Biochemist: The site on this CRP/FNR family transcriptional regulator from Alphaproteobacteria mixes greasy helical surface with histidines and arginines. How does a minibinder cover the hydrophobic parts while satisfying the polar groups among them?

The target: MTTKLGHLAEMADGHRSPEVEFLLTQGHERHFKIGEHLITEGETTDYFYDILDGTVALARNGRDGRRQILSFMSARQFLGAASTPNYPNLATALTQVTAISYPRSALEKALATTPGFASEFRVVLTRILESAHDHVYTIGQRSAVERVASFLLYLRANQARFSPDGPREKSNHVELPMTRLDIADFLGLTIETVSRAFSSLKKSEVISFKDSHSCDILNIDRVRNLGGRDDFTDNRGSSYD

The starting binder: MPSRFDVLEKRLKRFAEHAKRFLKRAERRRDDSTDDEENEQADRLRYLLEAKLEQYESALELFLRSRRR

The two are predicted to dock like this:
Amino acid sequence: MTTKLGHLAEMADGHRSPEVEFLLTQGHERHFKIGEHLITEGETTDYFYDILDGTVALARNGRDGRRQILSFMSARQFLGAASTPNYPNLATALTQVTAISYPRSALEKALATTPGFASEFRVVLTRILESAHDHVYTIGQRSAVERVASFLLYLRANQARFSPDGPREKSNHVELPMTRLDIADFLGLTIETVSRAFSSLKKSEVISFKDSHSCDILNIDRVRNLGGRDDFTDNRGSSYD
Amino acid sequence: MPSRFDVLEKRLKRFAEHAKRFLKRAERRRDDSTDDEENEQADRLRYLLEAKLEQYESALELFLRSRRR
Repeated sequence: MTTKLGHLAEMADGHRSPEVEFLLTQGHERHFKIGEHLITEGETTDYFYDILDGTVALARNGRDGRRQILSFMSARQFLGAASTPNYPNLATALTQVTAISYPRSALEKALATTPGFASEFRVVLTRILESAHDHVYTIGQRSAVERVASFLLYLRANQARFSPDGPREKSNHVELPMTRLDIADFLGLTIETVSRAFSSLKKSEVISFKDSHSCDILNIDRVRNLGGRDDFTDNRGSSYD
Repeated sequence: MPSRFDVLEKRLKRFAEHAKRFLKRAERRRDDSTDDEENEQADRLRYLLEAKLEQYESALELFLRSRRR
């Protein structure tokens, strides 16, 4: 018996049909080391992943051969929801990752036959789309320093919302499981520009670093003024509050 | 009161408009610039916005299919 309850299984509670039951029996716990791929671009979209713990980068190569990172995803988030016959993206573990894989065909059958389960899944899709909108707004409107500040608010909010044990209070201690290059690829900046933006925030005592894997926000009001009044989702009319 | 999904559908259509507008802006910035670093950042922005638009369209299609009975 697995020791961790996945988010998909929680969503299914109270909406058990034969198709949902079958879907849940097809879940297989998977483990990924740093650098391993959960999803490889171009492979058949056979699986859907429910992340239990760890951090994954969802990325693709641009036409210039450079990597673009579309999302950082963690516990209680899903991968492989694409509607295409082949994965359009690469998903790589940035930390050790535990996830449950499910057949896409079983998921689609459960969604088609179980309205309550489909309704719960639609809430998840809505949040994914809202996050994508906020990301586009940030890279389309903000300066480099503002994008980095917005990124810190994004991580702060997501680390509170997407914790293995459920939502928690936001913390000004922000984990940074990704590299400066990863951040550059996510924000549409060069690594040099990201480094300058972090240095600027550090020099003005808005943030501090104790190690390469975390950041302390010393002045949350200043970060909000630079990056938007709230995290990605609040400032653009998002409905999670 | 409109449903949460009706409100979000309206926002999602606005999202497509914003992404297209930002993509055009990035293309103009690229066309107008002679600075190598500025050009690289404009290209990164353009390609990232294209990837996000594709991600958005895929997720929107799945969302709309999930509303079907």

Structural biologist: It starts by laying two helices across the site. All structures and outcomes here are model predictions, not measurements.

Biochemist: Should R4M/F15L go into affinity maturation?

Structural biologist: It's optional; predicted binding is about unchanged. On the binder's first helix, Met4 ends Arg4's proximity to the target's like-charged Arg127 but finds no steady partner. Leu15 keeps Phe15's contact with target His133 and adds Leu129. We keep the starting design.

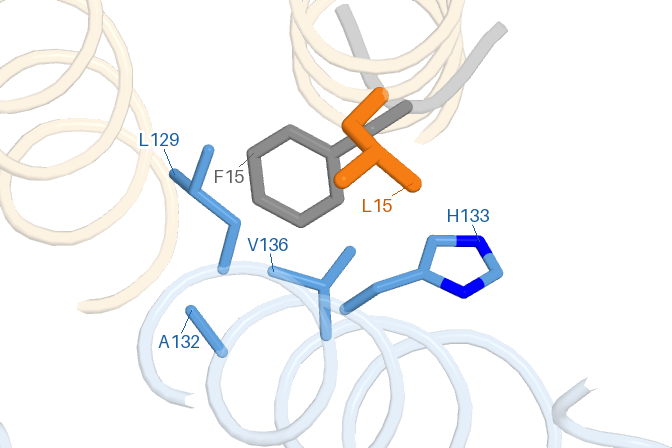
F15L near target Leu129, Ala132, His133 and Val136, with the old side chain gray, the new one orange and target residues blue. Here and below, any dashes link polar atoms that lie close in one sampled model; the text goes by what most predictions agree on, which may be fewer bonds.

Biochemist: Is H18L an improvement over the current lead?

Structural biologist: No, it's predicted to be on par. His18, on the first helix, hydrogen-bonds to target His133, which leucine only grazes. That bond appears dispensable.

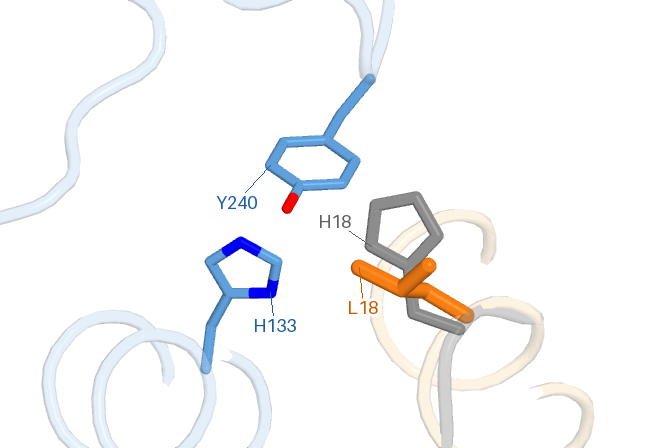
H18L with target His133 and Tyr240.

Biochemist: Does R65T strengthen binding?

Structural biologist: No, modelled binding stays about the same. Arg65, near the end of the second helix, sits close to target Arg104. Threonine removes that like-charge pairing but makes no lasting contact, so the repulsion probably costs little.

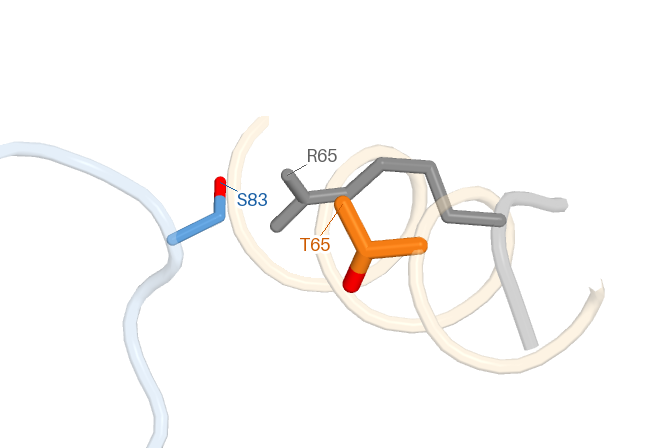
R65T with target Ser83.

Biochemist: If I order L48M/K52R, should I expect better or worse binding?

Structural biologist: Neither; expect about the same. In the middle of the second helix, Met48 keeps leucine's contacts with target Gln68 and Ile139 and adds His135. Arg52, like lysine, hydrogen-bonds to His135 and the Leu70 backbone. Both mutations largely preserve the chemistry.

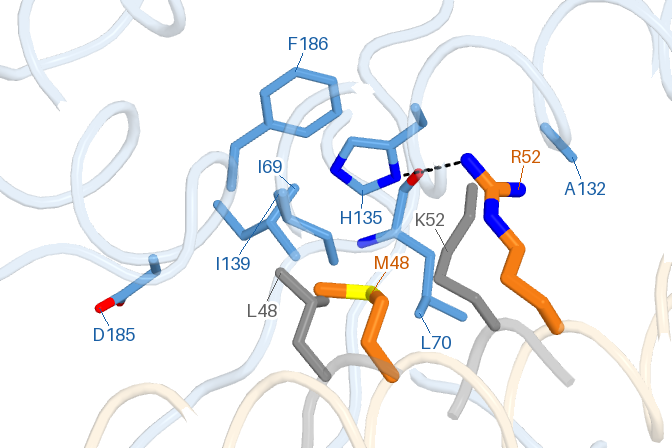
L48M/K52R with target Ile69, Leu70, Ala132, His135, Ile139, Asp185 and Phe186.

Biochemist: Up, down or flat for L49F/F63Y?

Structural biologist: Flat, by prediction. On the second helix, Phe49 adds target Gly140 to leucine's Val136 and Ile139, and Tyr63 adds Leu125 to phenylalanine's Arg122. Binder Leu45 loses Ile139, however, so the extra bulk may just redistribute packing. The starting design remains the current lead.

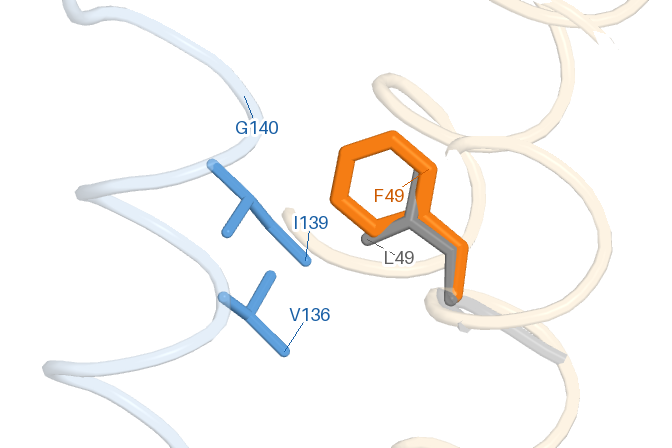
L49F with target Val136, Ile139 and Gly140.

Biochemist: Would F5R give the target a stronger partner?

Structural biologist: No, an equivalent one in the model. Phe5, early in the first helix, rests against target Arg122, whereas arginine holds no steady contact. The ring seems to contribute little.

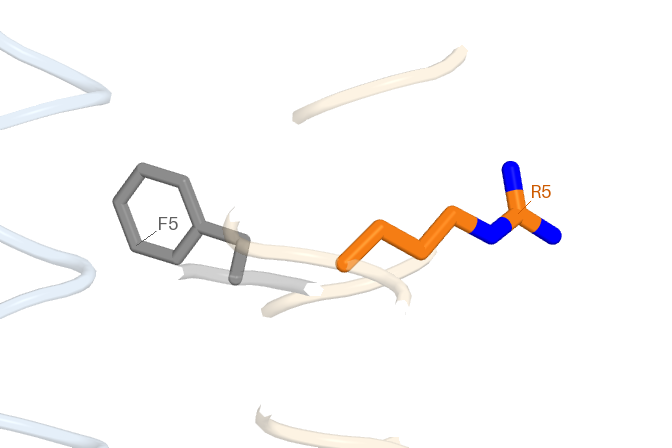
F5R, with the old binder laid onto the new pose and no target residue close enough to draw.

Biochemist: Does E37D/L60A belong in the maturation round?

Structural biologist: Optional again; computed binding seems unaffected. Neither second-helix position touches the target consistently before or after, which probably explains why both tolerate shortening.

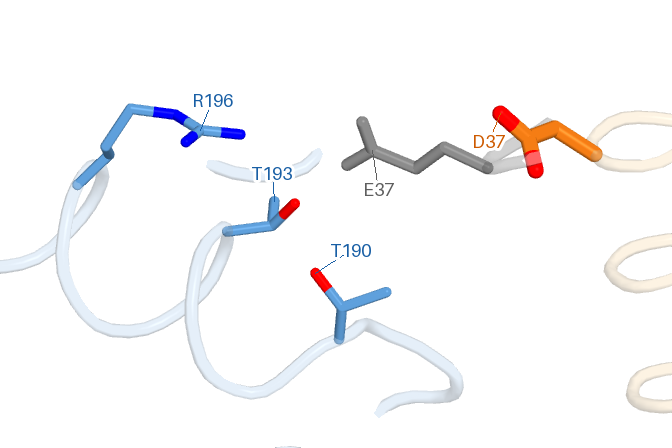
E37D with target Thr190, Thr193 and Arg196.

Biochemist: Does R44Y/E50D improve on the current lead?

Structural biologist: Yes, it's a predicted improvement, and we carry both mutations forward. On the second helix, Arg44 forms a salt bridge with target Asp185 but lies beside the positive Arg66. Neutral Tyr44 packs against Arg66, Gln68, Ile139 and Gly188 and hydrogen-bonds to the Asp185 backbone, while its own backbone bonds to Gln68. Asp50 gives up glutamate's salt bridge to target Arg63. A ring plausibly suits this mixed surface, but the pose also shifts, and this step can't separate the two mutations.

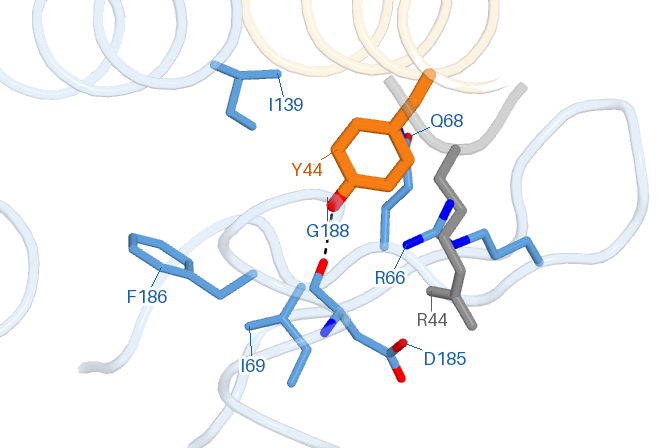
R44Y with target Arg66, Gln68, Ile69, Ile139, Asp185, Phe186 and Gly188.

Biochemist: Does D50Y/E54D tighten binding?

Structural biologist: No, predicted binding gets far weaker, and the model can't place the binder reliably. In the current lead, Asp50 has no steady partner, while Glu54, one turn along, forms a salt bridge with target Arg60. Aspartate may be too short for that bridge, or tyrosine too bulky at 50.

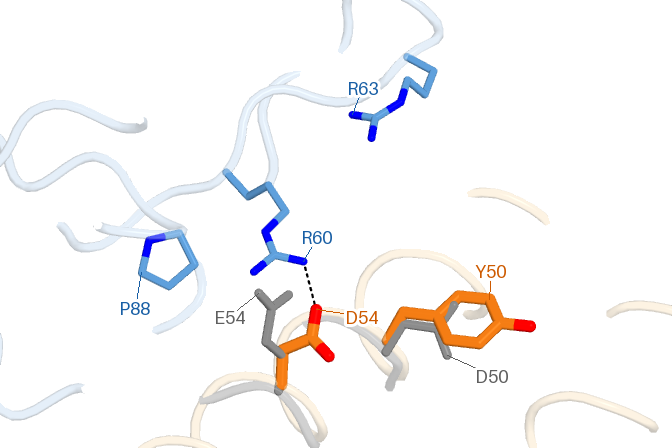
D50Y/E54D with target Arg60, Arg63 and Pro88.

Biochemist: I'm considering ordering L8D/K52M. Better or worse?

Structural biologist: Far worse in the prediction, with no trustworthy binding arrangement. Binder Leu8 lies against target Arg122 and Leu125, where aspartate would bring charge to a greasy contact. Methionine can't donate Lys52's hydrogen bonds to target Leu70 and His135, which arginine preserves. Either could be responsible.

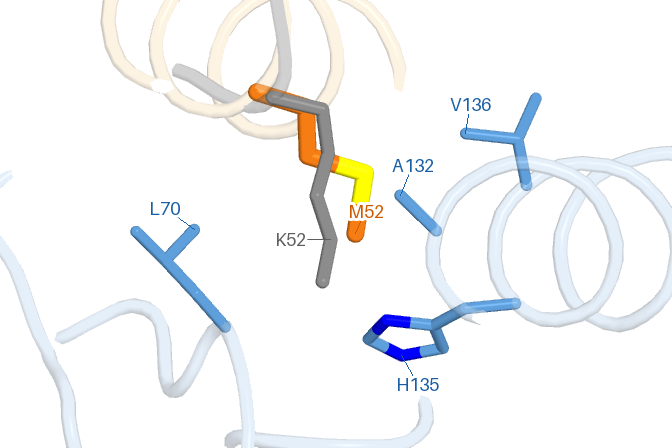
K52M with target Leu70, Ala132, His135 and Val136.

Biochemist: Which way does F22Y move binding: up, down or flat?

Structural biologist: Up, by a large predicted margin, and it joins the current lead. Phe22, on the first helix, packs against target Val136, Tyr137 and Gln141. Tyrosine keeps all three and also touches and hydrogen-bonds to His133, while binder His18 loses its bond to that residue. The added hydroxyl is the only chemical change, and it probably supplies a well-placed polar partner without sacrificing ring packing.

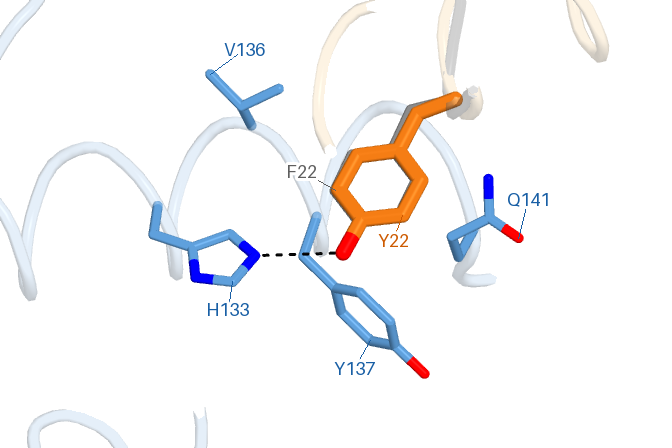
F22Y with target His133, Val136, Tyr137 and Gln141.

Biochemist: Is R4D/S66A a stronger partner for the target?

Structural biologist: Yes, it's predicted to be stronger, and it becomes the current lead. Arg4 only brushes target Arg122, while Asp4 forms a salt bridge with it. At the binder's other end, Ala66 keeps serine's contacts with target Leu111 and Ala112 and adds Glu108. Charge pairing and a small, helix-favoring nonpolar residue both make sense, though neither is tested alone.

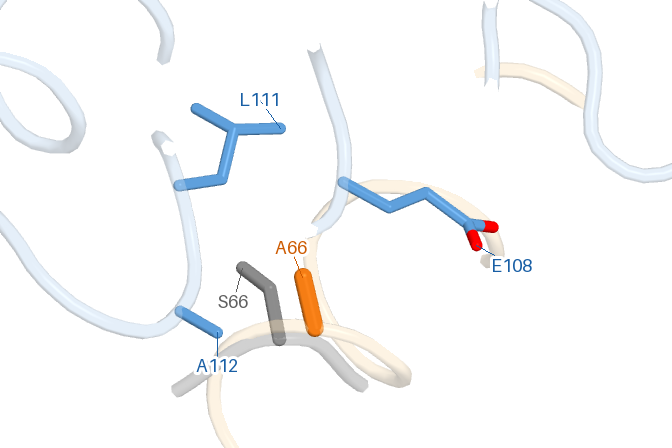
S66A with target Glu108, Leu111 and Ala112.

Biochemist: Should F15V go forward to maturation?

Structural biologist: No, it seems to undermine modelled binding. Binder Phe15 now spans target Leu129, Ala132, His133 and Val136; valine reaches only Leu129 and His133. Leucine was tolerated alongside R4M in the earlier pose, so valine's shorter reach or poorer helix propensity may matter more than the missing ring.

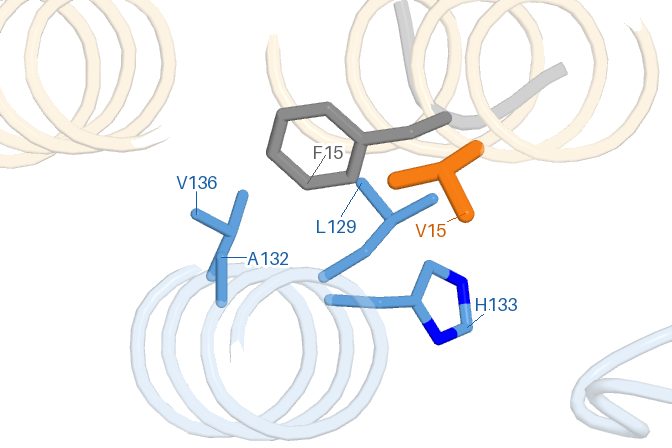
F15V with target Leu129, Ala132, His133 and Val136.

Biochemist: Is L8A an advance on the current lead?

Structural biologist: No, it's a predicted step backward. Alanine loses Leu8's packing against target Arg122 and Leu125, and a new hydrogen bond from binder Arg11 to target Thr126 doesn't compensate. Together with L8D/K52M, this suggests that position 8 needs hydrophobic bulk.

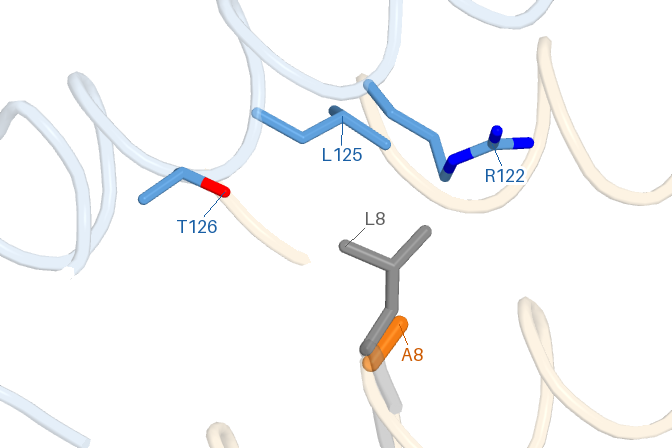
L8A with target Arg122, Leu125 and Thr126.

Biochemist: Does L48F/A51N make binding stronger?

Structural biologist: No, computed binding gets weaker. Phe48 adds target Gln68 and Leu70 to leucine's His135, Val136 and Ile139. Asn51 keeps alanine's contacts with target Arg60 and Leu70 and hydrogen-bonds to Arg60 and Gln68. Those gains don't explain the drop. Crowding is possible, since binder Leu45 loses target Val136, but I can't assign it to either mutation.

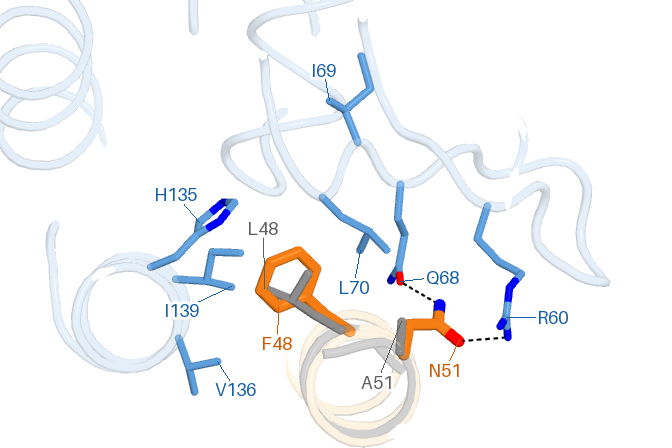
L48F/A51N with target Arg60, Gln68, Ile69, Leu70, His135, Val136 and Ile139.

Biochemist: Would F15H/E54R bind better or worse if I ordered it?

Structural biologist: Far worse, the model predicts. The more polar His15 retains only target Leu129 from phenylalanine's patch. Arg54 turns the salt bridge with target Arg60 into a like-charge encounter, although binder Asp50 now pairs with Arg60. Binder Tyr22 also loses its hydrogen bond to target His133. Both mutations may contribute.

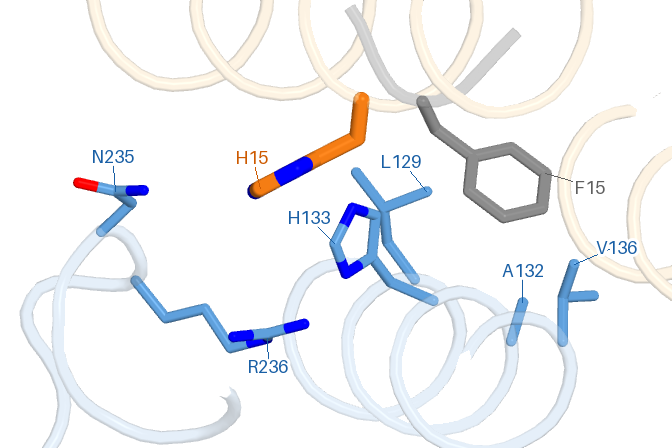
F15H with target Leu129, Ala132, His133, Val136, Asn235 and Arg236.

Biochemist: Which design comes out best overall?

Structural biologist: The one carrying R4D/F22Y/R44Y/E50D/S66A. It has a confidently modelled interface and is predicted to bind far better than the start.

Its sequence: MPSDFDVLEKRLKRFAEHAKRYLKRAERRRDDSTDDEENEQADYLRYLLDAKLEQYESALELFLRARRR

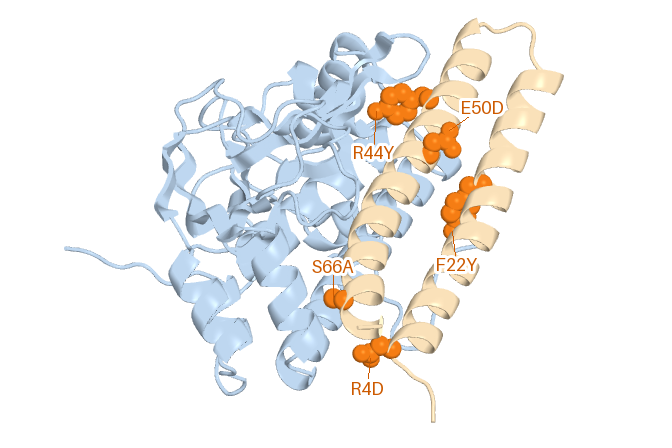
The final complex, with the target pale blue, the binder pale orange and side chains that differ from the start as orange spheres.

Biochemist: So what does this target want from a binder?

Structural biologist: The predictions favor sizeable hydrophobic side chains at binder positions 8 and 15, covering the target helix from Arg122 to Val136, and tyrosine at 22 to combine packing with a hydrogen bond to target His133. Those positions have support from single mutations.

Paired mutations give less certain support to binder Tyr44 by target Gln68 and Ile139, a hydrogen-bond donor such as Lys52 facing target Leu70 and His135, and Ala66 against target Leu111. They also favor acids opposite target arginines: Asp4 for Arg122 and Glu54 for Arg60.

Avoid small or polar residues at binder positions 8 and 15, and be wary of shortening or reversing the acid at 54 or enlarging 48 and 51 together. More contacts alone don't ensure better predicted binding; the favored side chains match the size, polarity and charge of the surface they meet.